# A minibinder for a bacterial TerB family tellurite resistance protein

Target sequence: MNPLSNPLEGFSAEFYLATLSEVAHSDGLHPIEEELLRQQATSFGVNFDELPQVPHDLSQIPWATRVLVYRDALMLAYADHDVLSPQEVEYLGQLVNRMQLPDNVVSEIGTWVISYEKLLDGMMSLLEEPT

Starting binder sequence: SRRKWKLIQLALLAALTAIMHTLRKSREESGGEDPSGFPSPEALEKIREIIARFAPLIRKILESDQ

Every structure and every effect on binding described here is predicted by computation rather than measured.

## Along the first helix

Round 1 makes the change R27->W, and the predicted interface is about as good as that of the running best, here the starting design. Neither side chain at this first-helix position keeps a lasting contact with the target. Elsewhere, binder K6 gains a hydrogen bond to the backbone of target Y78, with no evident benefit. The change is not kept.

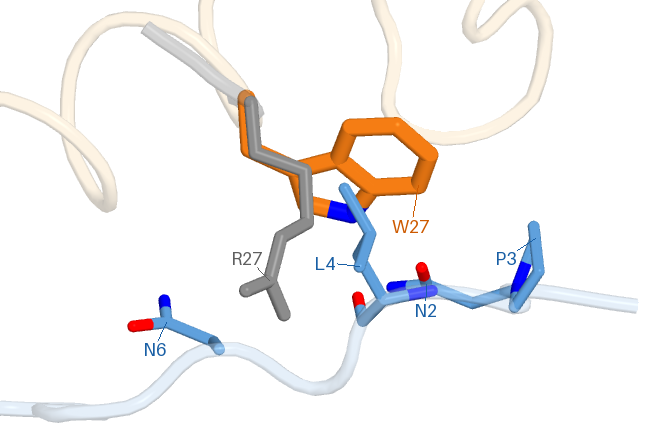
R27->W near target N2, P3, L4 and N6, with the old side chain in gray, the new one in orange and target residues in blue. Here and below, any dashes link polar atoms that lie close in one sampled model; the text counts only contacts that most of the models share.

With R2->Q and L12->E in round 2, the binder is predicted to hold the target less firmly. R2, at the start of the first helix, forms a salt bridge with target D121, whereas the neutral glutamine only brushes D82. Position 12 grazes target Y116 and L120 as either residue. The lost charge pair may be the cost, though a glutamate beside hydrophobic side chains could also contribute. Both changes are dropped.

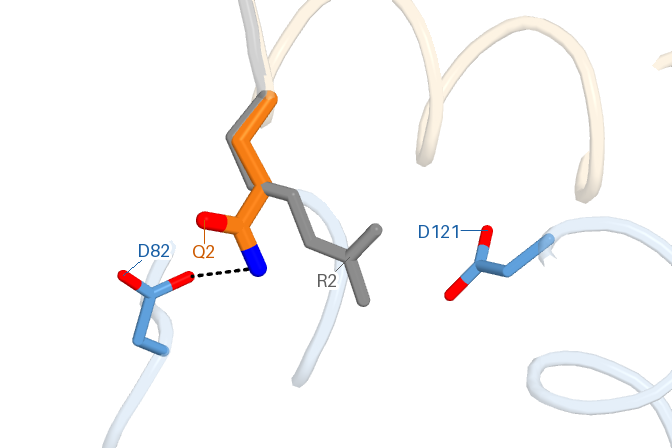
R2->Q with target D82 and D121.

## The second helix and its surroundings

The model suggests that round 3, I50->R with F54->Y, lowers affinity. Both positions lie in the second helix. Arginine keeps the isoleucine's contact with target S43 and adds a hydrogen bond to its backbone. Tyrosine keeps the phenylalanine's contacts with target Q39 and Q40, reaches L36, and hydrogen-bonds to Q40 and S43. Meanwhile, binder A14 loses its backbone hydrogen bond to Q40, and binder R53 its bond to S43. The new bonds may simply displace existing ones. Neither change is kept.

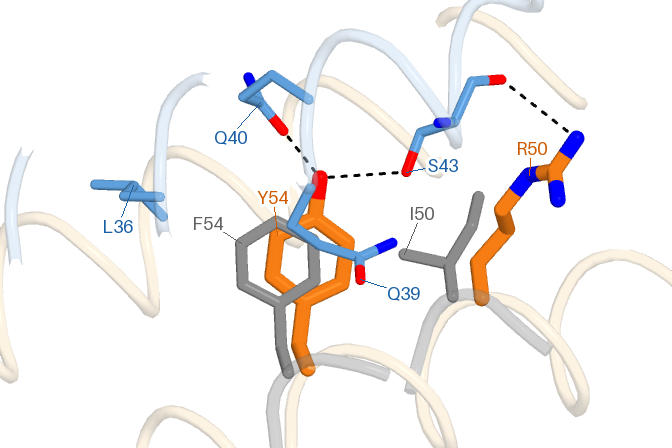
F54->Y and I50->R with target L36, Q39, Q40 and S43.

After I50->T and L57->V in round 4, the binder is predicted to bind more tightly. Threonine turns a packing contact with target S43 into a hydrogen bond. Valine, farther along the second helix, still meets target E35 and L36 but gives up I32. Target L36 now rests against binder A11 instead of A14, and an unfavorable approach between binder E28 and target E9 disappears. Smaller side chains may let the helices settle more comfortably, though neither change can be credited alone. Both enter the running best.

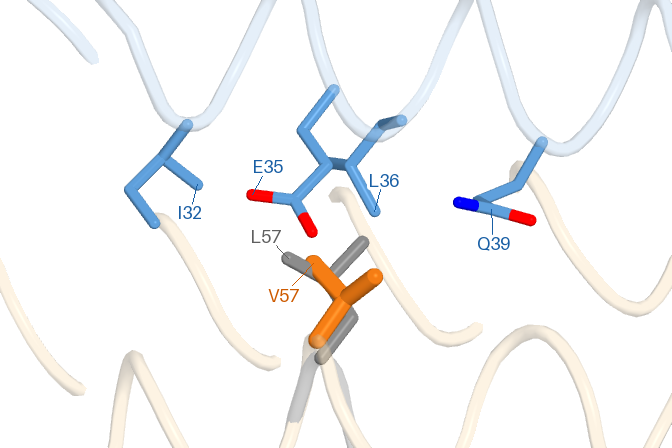
L57->V with target I32, E35, L36 and Q39.

In round 5, A18->F and F54->W render the binder far less potent in predicted binding. Beforehand, A18 in the first helix lightly touches target S43 and F44, while F54 lies against L36, Q39 and Q40. Afterward, the model cannot place the binder reliably, so there are no new contacts to interpret. Crowding by two larger side chains is a plausible cause. Both are discarded.

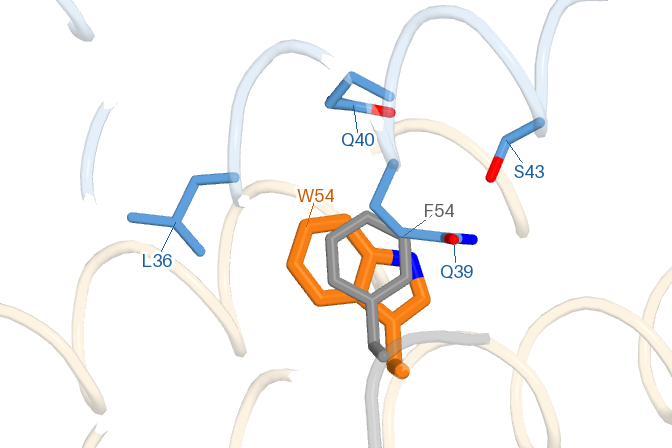
F54->W with target L36, Q39, Q40 and S43.

Round 6 combines M20->L, R27->Y and R53->Q, and the predicted interface is worse than that of the running best. The first-helix positions are marginal: 20 skims target L8 either way, and 27 trades a faint touch on S5 for one on L4. In the second helix, glutamine retains R53's contact with target T42 but loses its hydrogen bond to S43. Binder L13 also loses a backbone bond to target Y116. New contacts from binder K46 and T50 to the T42 and S43 patch apparently do not compensate. All three changes are dropped.

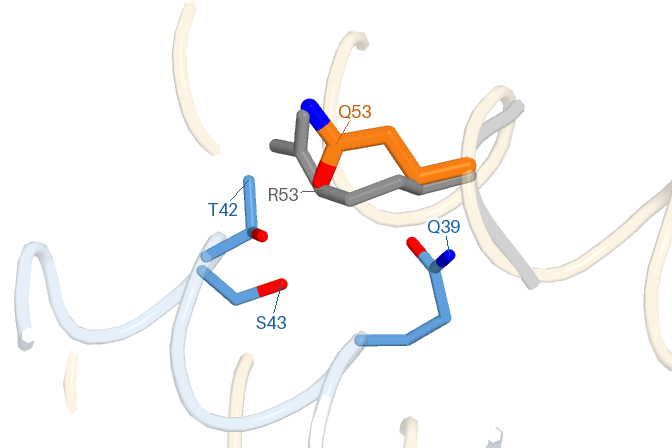
R53->Q with target Q39, T42 and S43.

## The first helix and the connecting loop

With K6->R, H21->Y and E33->R in round 7, the binder is expected to hold the target more firmly. Early in the first helix, arginine preserves the lysine's salt bridge to target E117 and contact with A79, while also lying against Y78 and hydrogen-bonding to its backbone. Its broad guanidinium group suits several partners at once. Farther along, tyrosine adds target A13 to the histidine's contacts with F11 and F44, a hydrophobic patch suited to an aromatic ring. Loop position 33 stays clear of the target.

Nearby, binder R2 gains a salt bridge to E117 and L7 reaches target A79, although binder Q9 and L13 lose some hydrogen bonds. All three changes are carried forward.

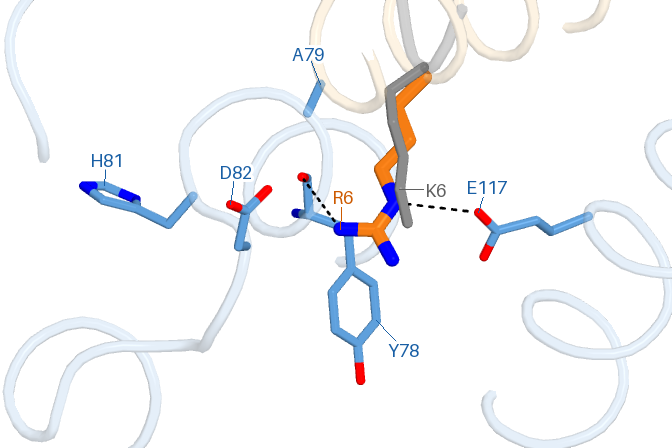
K6->R with target Y78, A79, H81, D82 and E117.

For round 8, the model suggests that P35->E leaves affinity about where it was. Neither proline nor glutamate at this loop position engages the target, so the added charge has no partner there. The running best stands.

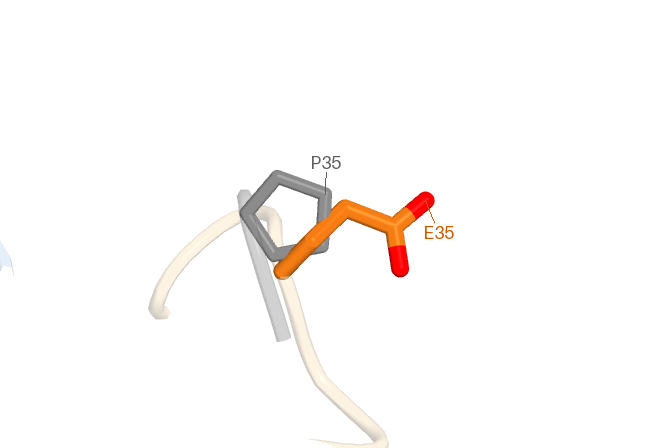
P35->E, with no target residue close enough to draw.

After S36->D in round 9, the binder is expected to bind much as before. This loop position is also away from the target with either side chain. A contact between binder R27 and target S5 disappears at no apparent cost. The change is not kept.

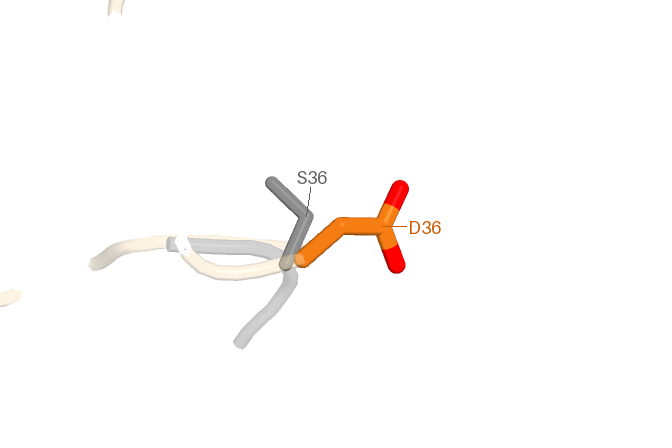
S36->D, with no target residue near enough to show.

Round 10, Q9->M with G37->A, renders the binder neither more nor less potent in predicted binding. In the first helix, methionine keeps the glutamine's contacts with target Y116, E117 and L120 and adds M75. The hydrogen bond to Y116 survives, since it uses the binder's backbone. Loop position 37 remains out of contact, and binder R53 gains a hydrogen bond to target Q39. The additions bring no clear gain, and neither change is kept.

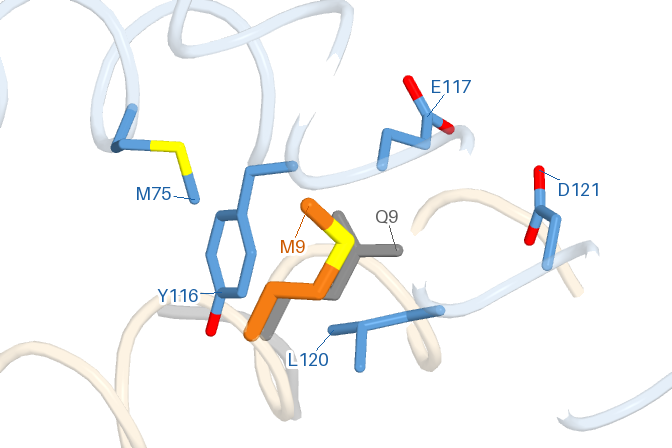
Q9->M with target M75, Y116, E117, L120 and D121.

## The target-facing side of the first helix

Round 11 introduces R6->F, L10->F and A14->T, and the predicted interface is far worse than that of the running best. Phenylalanine 6 still touches target Y78, A79 and E117, but can form neither the salt bridge nor the hydrogen bond. Phenylalanine 10 occupies the leucine's site among target L36, M75 and L76, and extends to the acidic D72. Threonine 14 meets target Q40 just as alanine does. Lost polar bonds and excess bulk could both be responsible. None of the changes is kept.

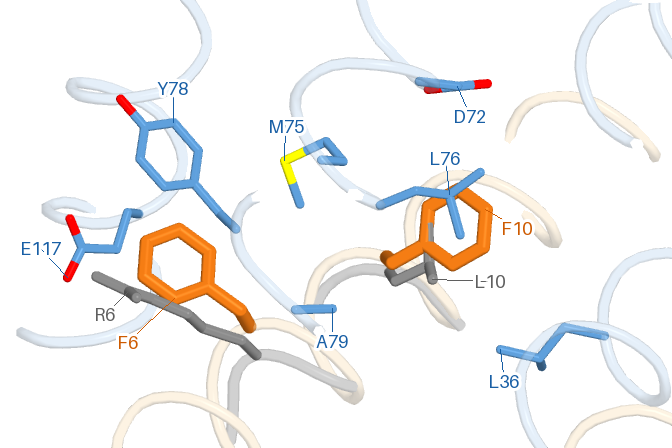
R6->F and L10->F with target L36, D72, M75, L76, Y78, A79 and E117.

With W5->N and R6->Y in round 12, the modelled binder holds the target less firmly. W5 covers target L120 and M124 and hydrogen-bonds to D121. Asparagine bonds to both D121 and E117 and still touches L120, but leaves M124. Tyrosine 6 reaches target V113, yet gives up the arginine's salt bridge to E117 and hydrogen bond to Y78. Binder R3 and Q9 also lose hydrogen bonds. Reduced hydrophobic cover and the missing charge are both plausible costs, and the pair is dropped.

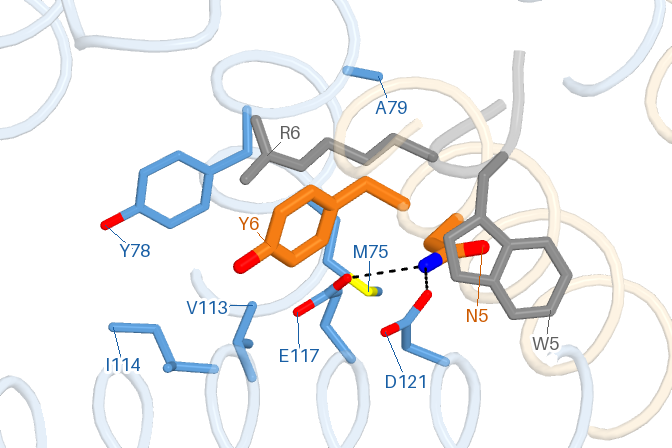
R6->Y and W5->N with target M75, Y78, A79, V113, I114, E117 and D121.

The model suggests that round 13, with L10->D, L13->M and V57->I, leaves affinity far lower than before. Of the leucine's partners, target L36, M75 and L76, aspartate 10 retains only M75. Methionine 13 preserves the contacts with target R71, M75, W112 and Y116, and isoleucine 57 in the second helix adds Q39 to E35 and L36. Binder R2 loses its salt bridge to target E117, and L7 its contact with A79. A charge in a hydrophobic site is the likeliest cause, though it is not tested alone. All three are discarded.

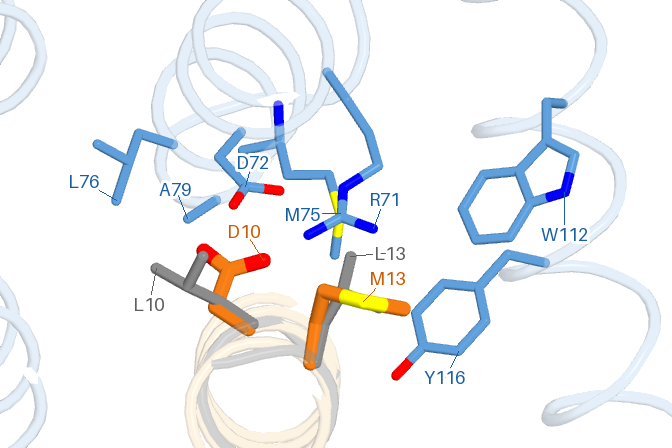
L13->M and L10->D with target R71, D72, M75, L76, A79, W112 and Y116.

After R3->Y in round 14, the binder is predicted to bind more loosely. Near the start of the helix, R3 hydrogen-bonds to target H30 and to the backbone of D80. Tyrosine keeps the H30 bond and lies against H30, A79 and D80, but loses the backbone bond. Binder R6 and L7 also lose packing against target Y78 and A79, respectively. This lone change suggests that a flexible, positive side chain suits the acidic target loop better than a ring does. R3 stays.

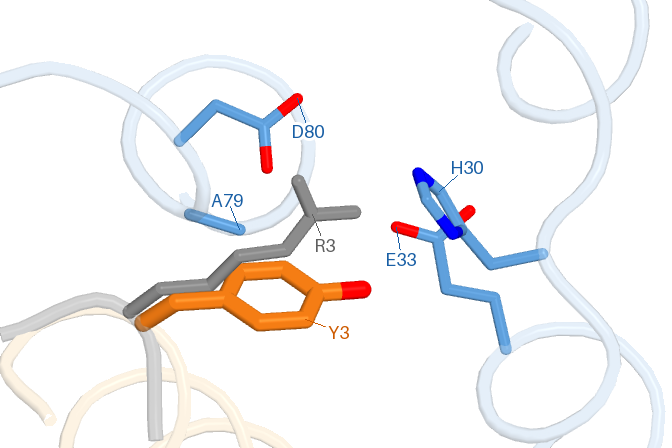
R3->Y with target H30, E33, A79 and D80.

## From the loop back along the first helix

In round 15, R33->E leaves the binder about equally potent in predicted binding. This restores the starting loop residue, and neither charge engages the target. Binder R27 loses a hydrogen bond to the backbone of target S5 without evident effect. The gain in round 7 therefore probably comes from R6, Y21 or both. The running best retains R33.

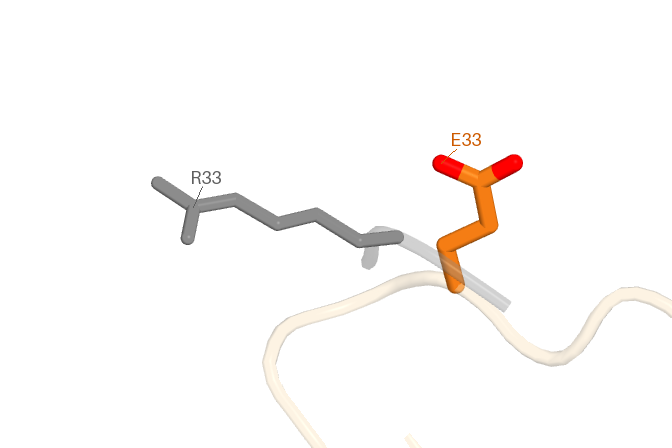
R33->E, with no target residue within drawing range.

Round 16 pairs L10->N with Y21->D, and the predicted interface is worse than that of the running best. Asparagine 10 touches target M75 and hydrogen-bonds to its backbone, but abandons L36 and L76. Aspartate 21 loses target A13 and puts a charge beside F11 and F44. Binder Q9 and K25 gain hydrogen bonds to target D121 and the F44 backbone, respectively, but these apparently cannot offset polar groups in two hydrophobic sites. Both changes are dropped.

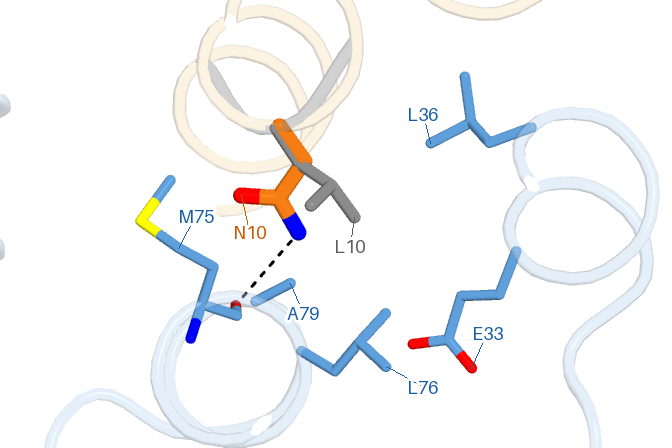
L10->N with target E33, L36, M75, L76 and A79.

With R6->T and Y21->F in round 17, the binder is predicted to hold the target less firmly. Threonine still touches target Y78 and A79, but loses the hydrogen bond to Y78 and the salt bridge to E117. Phenylalanine keeps target F11 and F44 but not A13, and binder R27 comes away from target S5. Every uncharged replacement of R6 so far appears in a design with weaker predicted binding, although always alongside other changes. Neither change is kept.

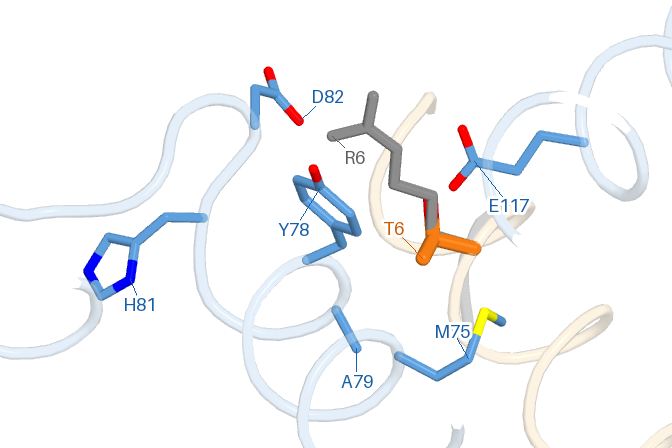
R6->T with target M75, Y78, A79, H81, D82 and E117.

In round 18, the model suggests that R27->W raises affinity. Arginine lies against target S5 and hydrogen-bonds to its backbone, while tryptophan only grazes L4 and N6. Elsewhere, binder R53 gains hydrogen bonds to the side chain and backbone of target Q39, and binder M20 leaves target L8. The local contacts do not explain the gain. Since the same change makes no clear difference in round 1, its effect seems to depend on the rest of the design. It is kept.

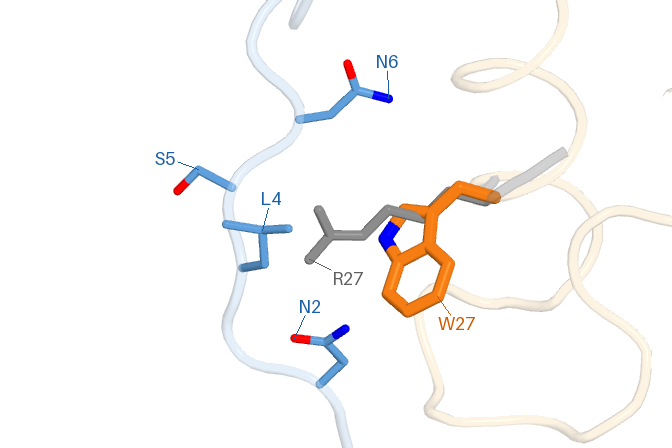
R27->W with target N2, L4, S5 and N6.

## What the target asks of a binder

The overall best design carries K6->R, H21->Y, R27->W, E33->R, I50->T and L57->V. Its predicted binding is far better than that of the starting design, and its interface is modelled with confidence.

Final binder sequence: SRRKWRLIQLALLAALTAIMYTLRKSWEESGGRDPSGFPSPEALEKIRETIARFAPVIRKILESDQ

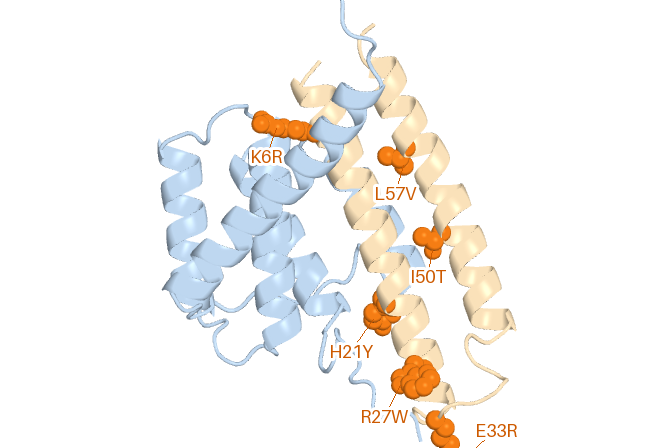
The final complex, with the target in pale blue, the binder in pale orange and side chains that differ from the start as orange spheres.

The predictions favor positive side chains at the start of the first helix, where binder R2 and R6 pair with acidic target residues (E117 and D121 for R2, D82 and E117 for R6) and R3 bonds to the D80 backbone. Only R3 is tested alone, but every design that removes one of these charges fares worse.

Along that helix, they favor hydrophobic cover: binder W5 over target L120 and M124, L10 against L36 and M75, L13 beside W112 and Y116, and Y21 on F11, A13 and F44. Leucine looks best suited to position 10, as designs with a bulkier, polar or charged residue there are all predicted to bind less well. Binder T17 and A14 supply hydrogen bonds to target R71 and Q40.

On the second helix, the favored arrangement has compact T50 bonding to target S43, V57 against E35 and L36, F54 against L36, Q39 and Q40, and R53 bonding to Q39 and S43. Binder W27 helps in the final setting for unclear reasons, while the changes tried at position 9 and in the loop matter little.

The predictions argue against enlarging binder positions 18 and 54 together, placing charges in the hydrophobic patches, and trading established packing or salt bridges for extra hydrogen bonds.